User: Which surface of the target does this binder cover?

Model: The target is an HTH arsR-type domain-containing protein from Alphaproteobacteria. The binder, a nanobody, covers a strand near its N-terminus and neighbouring helices and loops. All structures and outcomes here are computed, and none reflects a measured affinity.

User: These are the sequences, numbered sequentially rather than by an antibody scheme.

Target: MGRLIVLAEDLLRLLGSTNRLRIVERLVAGECSVKTLEAELAIRQPTLSQQLGELRKAGLVIDRREAQSVHYSMAPDHIEQVQRVLSALNGADAQRSHKPKSETRPVHAAQFGRVLSD

Starting nanobody: QVQLVESGGGSVQAGGSLRLSCAASGSISSFYAMAWFRQAPGKGREGVAVIGKLTLYYDAVKGRFTISQDNAKNTLYLQMNSLKPEDTAMYYCAATPGGGSGSLPYLEEFMKYWGQGTQVTVSS

The predicted pose of the binder on its target:
């Protein structure tokens, strides 16, 4: 099976929401429950569930029900493409061993979302 | 009961273009996704392009083929440019009303409706 590639403009349109961009950035790092996403990203209900629903309907993420928890992960076929897009938009940071002031700030993620949606 | 009928196949020289159509006997707006697949002689059937909430292409055709649909005419299209001999195959239209949980719903095994195919032959 050859590699499945999402049309770039569709992917950018889907990620052109601050909330959806932040959700995808978190899920690229691994599977996460809805409760953890809500807490880590501070995206309140019903907005979080609506955005996860849009990503799932698009086929970019998949859900897994476990007991009374719902977990989301990136669809495996799309992880590499999404990672490349996010990295390219984050620029050639090179991951140098320099001392960042504070890296928990989501500035780059928001900047990605604004630039892509325009 | 949905029927899918492909047309537009034929023979063309390498570098040429063809446009495939897939007419549906029912409303296509209710499908989760529609897709083109192809099968060369003696090979397994492989994906070409998918259209749903997102548009997706398999890497062998990206940049050369364009999938589109017209819901008012209940028709799916595949515009094929820069054709190569390797594109020679029977091309099938497929559709799915929805996917199963935990899996990508546009994989071949989730397609419910299939056309009978249209032959595309690309000569050197």
């Amino acid at each position: 099976m050859g590699r499945l590639i999402v049309l770039a403009e569709d992917l950018l349109r889907l990620l052109g929401s601050t909330n959806r961009l932040r959700i995808v950035e978190r899920l690229v790092a691994g599977e996460c429950s809805v409760k953890t996403l809500e807490a880590e990203l501070a995206i309140r209900q019903p907005t979080l569930s609506q955005q996860l629903g849009e990503l799932r309907k698009a086929g970019l993420v998949i859900d897994r029900r476990e007991a009374q928890s719902v977990h989301y992960s990136m669809a495996p076929d799309h992880i590499e493409q999404v990672q490349r897009v996010l990295s390219a938009l984050n620029g050639a940071d090179a991951q140098r061993s320099h001392k960042p002031k504070s890296e928990t700030r989501p500035v780059h993620a928001a900047q990605f979302g604004r630039v892509l949606s325009d | 009961q949905v029927q899918l009928v492909e047309s537009g196949g034929g023979s063309v020289q390498a570098g040429g273009s063809l446009r495939l159509s897939c007419a549906a006997s029912g409303s296509i707006s209710s499908f989760y996704a529609m897709a083109w697949f192809r099968q060369a002689p003696g090979k397994g059937r492989e994906g070409v392009a998918v259209i749903g909430k997102l548009t997706l292409y398999y890497d062998a055709v990206k940049g050369r083929f364009t999938i589109s649909q017209d819901n008012a005419k209940n028709t799916l299209y595949l515009q094929m440019n820069s054709l190569k001999p390797e594109d020679t195959a029977m091309y099938y239209c497929a559709a799915t009303p929805g996917g199963g949980s935990g899996s990508l719903p546009y994989l071949e095994e989730f397609m419910k409706y299939w056309g009978q195919g249209t032959q595309v032959t690309v000569s050197s």

Each mutant is built on the running best and compared with it. Is the binder better, worse or tied with Tyr57Met and Tyr106Lys?

Model: Far worse, by prediction. In the starting design, Tyr57 in CDR2 makes a backbone hydrogen bond with target Ile5, while Tyr106 in CDR3 touches target Leu4 and hydrogen-bonds to His78. The mutant has no reliable docked structure, so neither swap can be singled out.

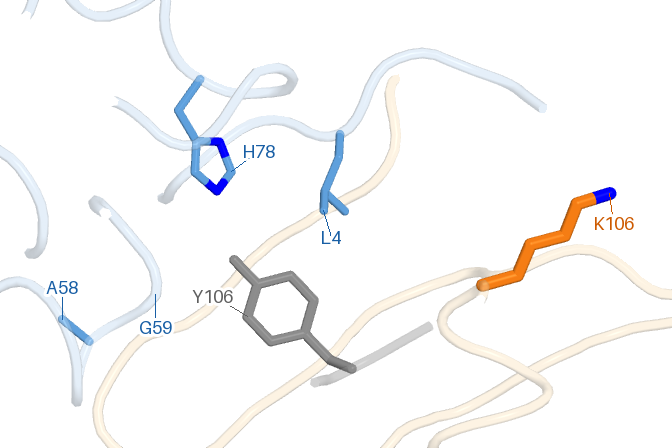
Tyr106Lys near target Leu4 and His78, with the old side chain gray, the new one orange and target residues blue. These views use one predicted model apiece and draw its polar contacts as dashes; the text counts only contacts that most of the models share.

User: Does the mutant with Leu54Phe and Tyr57Phe hold on more tightly?

Model: Seemingly not; its predicted grip loosens greatly, and its placement becomes uncertain. Leu54 in CDR2 nestles among target Val6, Asp10, Leu14 and Ala58. A ring may crowd that mostly hydrophobic patch, though Tyr57 also loses its hydroxyl.

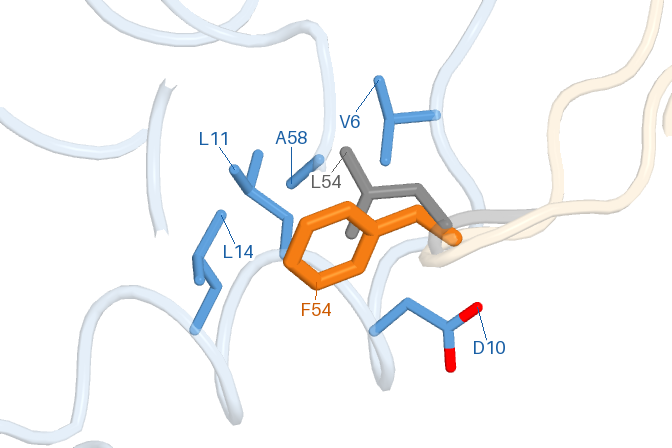
Leu54Phe among target Val6, Asp10, Leu11, Leu14 and Ala58.

User: What do Tyr32Asn and Gly100Tyr do to binding?

Model: Improvement, as modelled. Asn32 in CDR1 keeps the tyrosine's packing and hydrogen bond to target Lys57. In CDR3, Gly100 has no lasting contact, whereas Tyr100 lies against target Ala58 and Gly59 and hydrogen-bonds to the Ala58 backbone. The binder also shifts, bringing its Ser103 onto target Asp77 and its Leu104 onto Arg3 and Leu4, while CDR2 gives up some packing. The added ring plausibly helps, but the swaps are not separated. Both enter the running best.

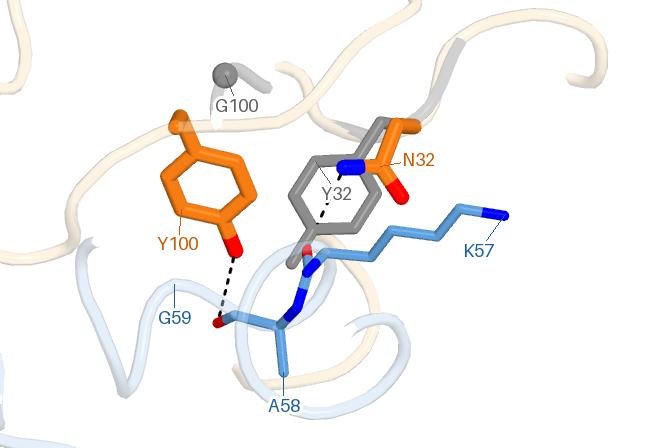
Gly100Tyr and Tyr32Asn beside target Lys57, Ala58 and Gly59.

User: Are Tyr57Arg and Leu104Arg tolerated without loss of affinity?

Model: No, much of the predicted affinity is lost. Arg57 preserves the backbone bond to target Ile5. Arg104 forms a salt bridge with target Asp77 and touches Ile62, but abandons the leucine's packing on Gly2, Arg3 and Leu4. Binder Tyr100 also loses its packing on Ala58. The salt bridge may be poor payment for that packing, though Arg57 could contribute to the loss.

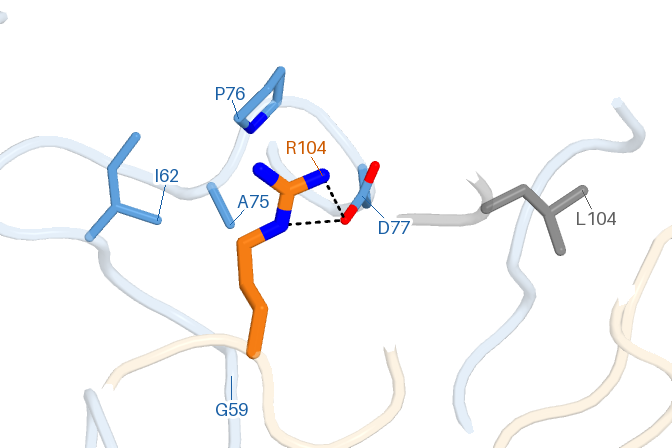
Leu104Arg near target Ile62, Pro76 and Asp77.

User: Weaker or stronger with Tyr100Leu and Tyr106Gln?

Model: Weaker, by prediction. Leu100 only grazes the target and lacks the hydrogen bond to Ala58. Tyr106, which rests on target Ile62 and Pro76 in the running best, gives way to a glutamine with no stable contact. Binder Ser103 loses its packing on Asp77 too. Broad rings probably cover this surface better, though their separate shares are unknown.

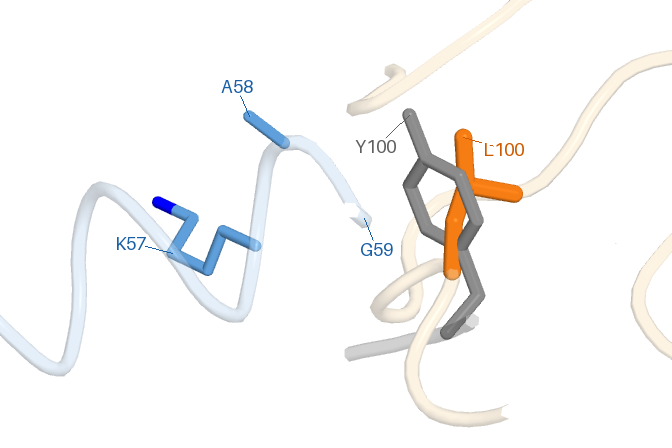
Tyr100Leu beside target Lys57, Ala58 and Gly59.

User: How would you tag Gly99Pro: better, worse or tie?

Model: Better, as computed. Gly99 in CDR3 merely brushes target Arg56, while Pro99 packs against it. Proline also restricts the backbone, which may steady this glycine-rich loop. As the only swap, it earns the credit and joins the running best.

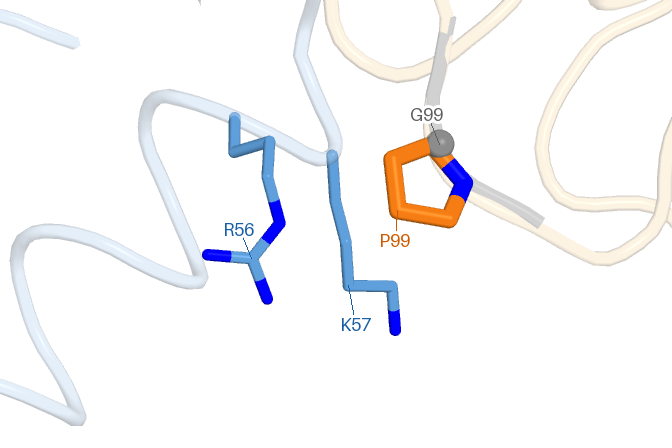
Gly99Pro beside target Arg56 and Lys57.

User: Do Asp59Asn and Ser103Asn tighten the hold?

Model: Seemingly not; the modelled grip loosens. Asn59 in CDR2 keeps the hydrogen bonds to the backbone of target Arg3 and the contact with Ile5, but leaves Gly2, which binder Leu104 now touches. Asn103 packs on target Pro76 and Asp77, without the serine's hydrogen bond to the Asp77 backbone. Losing that bond, or the negative charge near Arg3, could explain the decline.

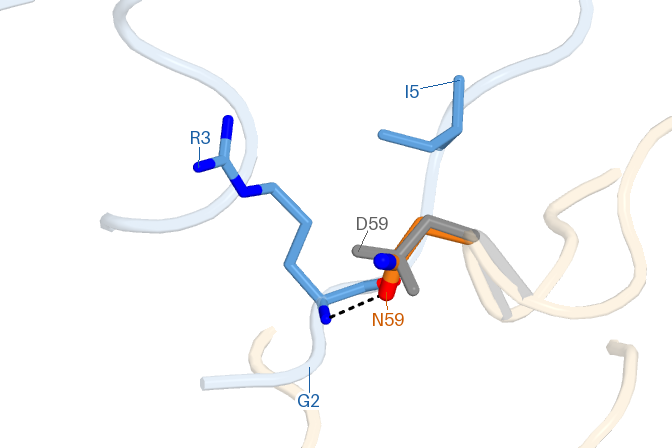
Asp59Asn beside target Gly2, Arg3 and Ile5.

User: What is the consequence of Ser101Lys?

Model: None, or nearly so, in the prediction. Ser101 in CDR3 skims target Gly59, Ile62 and Ala75. Lys101 packs on Ile62, as does binder Tyr106 in this mutant. Perhaps the cost of placing a flexible, charged chain on a hydrophobic spot offsets the added contact. Serine stays in the running best.

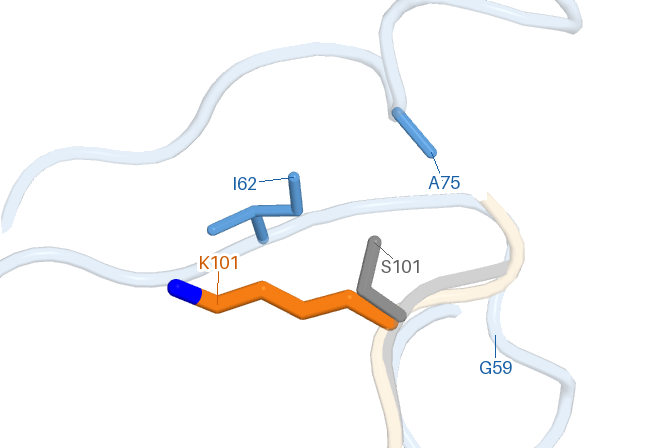
Ser101Lys near target Gly59, Ile62 and Ala75.

User: Does affinity survive Lys53Ile with Ser101Val?

Model: Yes, and predicted affinity even improves greatly. Lys53 in CDR2 forms a salt bridge with target Glu54 and touches Ala58. Ile53 gives up the bridge and packs on both Lys57 and Ala58, while Val101 settles against target Ile62. Compact, branched hydrophobic side chains seem to suit these spots, though neither swap is tested alone. Both are carried into the running best.

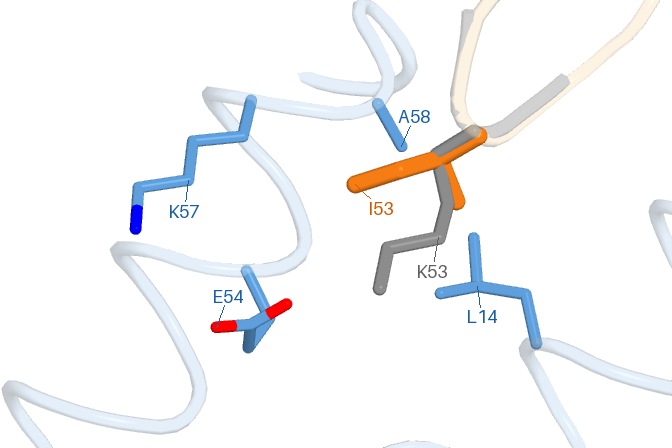
Lys53Ile near target Leu14, Glu54, Lys57 and Ala58.

User: Is the binder weaker or stronger with Tyr58Leu?

Model: Neither; the prediction is about the same. Both side chains at this CDR2 position touch target Gly2. Packing on target Arg3 passes from binder Leu104 to Asp59. The ring appears dispensable for so modest a contact, but the running best keeps Tyr58.

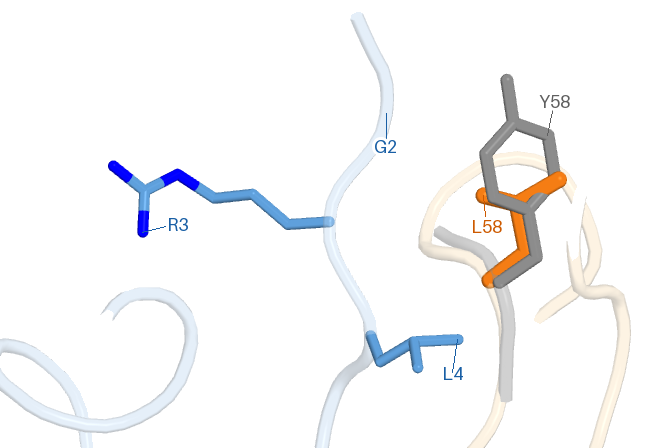
Tyr58Leu beside target Gly2, Arg3 and Leu4.

User: Better, worse or tie for Leu56Val with Val101Leu?

Model: Far worse, as predicted, with no dependable binding arrangement. In the running best, Leu56 in CDR2 lies on target Leu4 and Val6, and Val101 on Ile62. The shorter valine at 56 may fall short of the strand. Leucine at 101 might fit awkwardly, although the earlier lysine suggests that length alone is tolerated there.

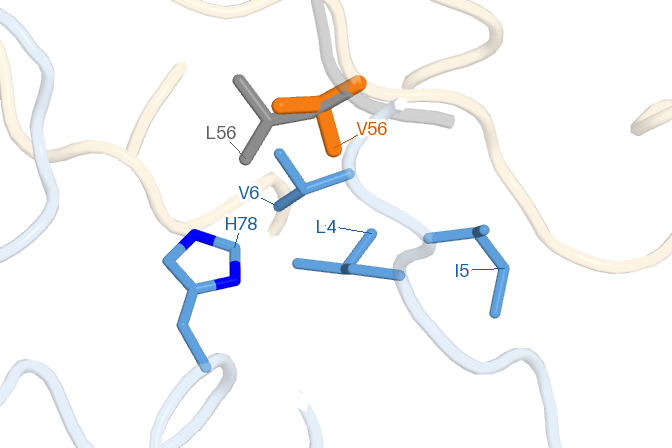
Leu56Val near target Leu4, Ile5, Val6 and His78.

User: Is the grip tighter with Leu54Tyr and Tyr100Glu?

Model: Seemingly not; it is predicted to loosen sharply, and the complex cannot be placed with confidence. Leu54's patch now includes target Leu60, and tyrosine may overfill it, as phenylalanine might. Glutamate at 100 replaces the ring covering target Ala58 and Gly59 with a charge that has no obvious partner there. Either could be responsible.

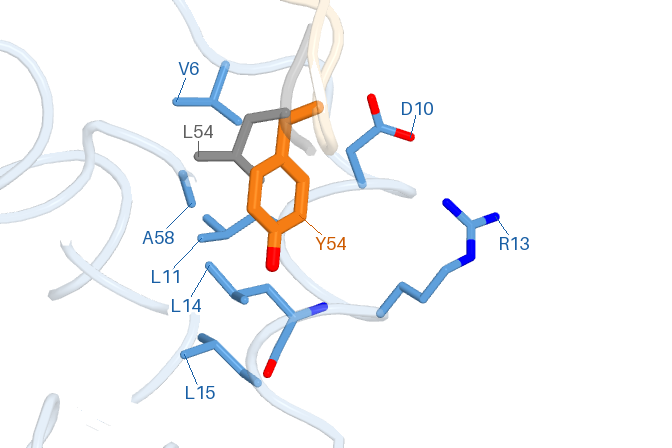
Leu54Tyr among target Val6, Asp10, Leu14 and Ala58.

User: Can you sum up the effect of Pro99Val?

Model: Decline, and a steep one by prediction. Pro99 packs on target Arg56, while the valine mutant finds no convincing position on the target. Since proline outperforms both glycine and the similarly sized valine, its hold on the loop's shape probably matters beyond simple hydrophobic contact.

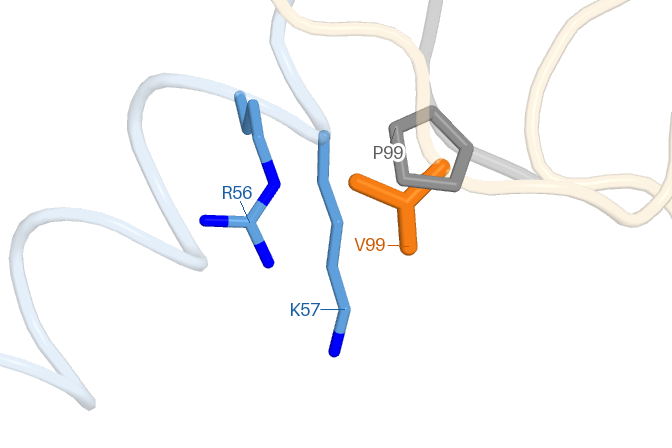
Pro99Val beside target Arg56 and Lys57.

User: Are Ile53Leu and Tyr58His accepted without costing affinity?

Model: No, predicted affinity falls a long way, leaving no trustworthy model of the complex. Ile53's branching may fit target Lys57 and Ala58 in a way leucine's cannot. Position 58 accepts leucine against target Gly2, but histidine is more polar and may behave differently. The contacts do not settle the cause.

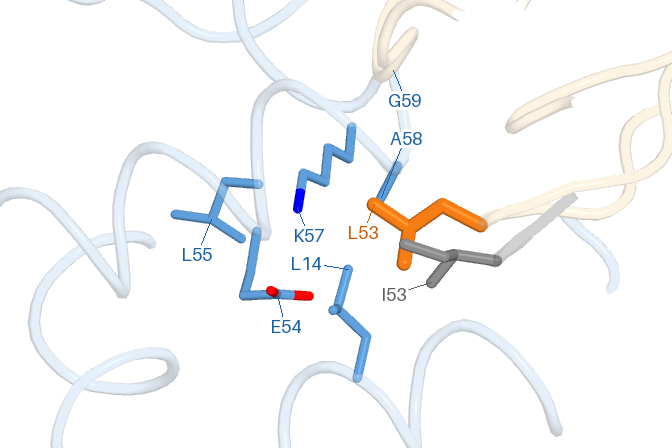
Ile53Leu near target Glu54, Lys57 and Ala58.

User: Stronger or weaker with Leu54Val and Tyr106Ile?

Model: Much weaker, as computed, and the docking is again uncertain. Valine may underfill the patch that Leu54 occupies between target Val6, Leu14 and Leu60, while isoleucine removes the ring resting on target Pro76. Every replacement at 54 or 106 fares poorly, but always alongside another swap.

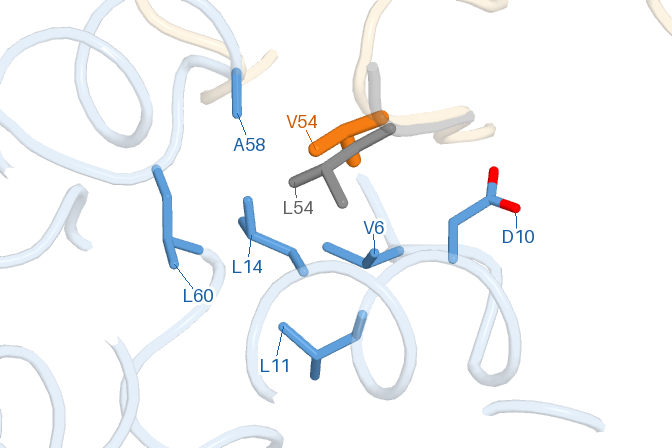
Leu54Val among target Val6, Leu14, Ala58 and Leu60.

User: Which design comes out best overall?

Model: The one carrying Tyr32Asn, Lys53Ile, Gly99Pro, Gly100Tyr and Ser101Val. It is predicted to bind far better than the start, with a confidently modelled interface.

Its sequence is: QVQLVESGGGSVQAGGSLRLSCAASGSISSFNAMAWFRQAPGKGREGVAVIGILTLYYDAVKGRFTISQDNAKNTLYLQMNSLKPEDTAMYYCAATPGPYVGSLPYLEEFMKYWGQGTQVTVSS

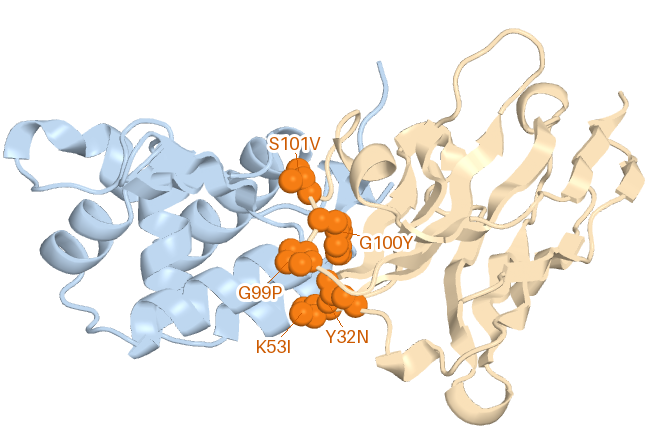
The whole final complex, with the target pale blue, the binder pale orange and side chains that differ from the start as orange spheres.

User: What does this target want from a binder?

Model: The predictions favor a CDR2 that pairs with the target's N-terminal strand, with backbone bonds from binder Thr55, Tyr57 and Asp59 to target Leu7, Ile5 and Arg3. Thr55 also hydrogen-bonds to target Asp10. Leucines at 54 and 56 cover the hydrophobic surface around target Val6, while Ile53 and Asn32 meet target Lys57.

In CDR3, they favor a rigid proline at 99 against target Arg56, tyrosine at 100 over Ala58 and Gly59, and a compact valine at 101 on Ile62. A small hydrogen-bonding serine at 103 meets target Asp77, leucine at 104 covers Arg3 and Leu4, and a ring at 106 rests on Pro76.

They argue against replacing Pro99, resizing Leu54 or Leu56, changing Tyr57, and putting charges at 100, 104 or 106. Only the proline warning rests on single swaps; the others come from pairs and are less certain.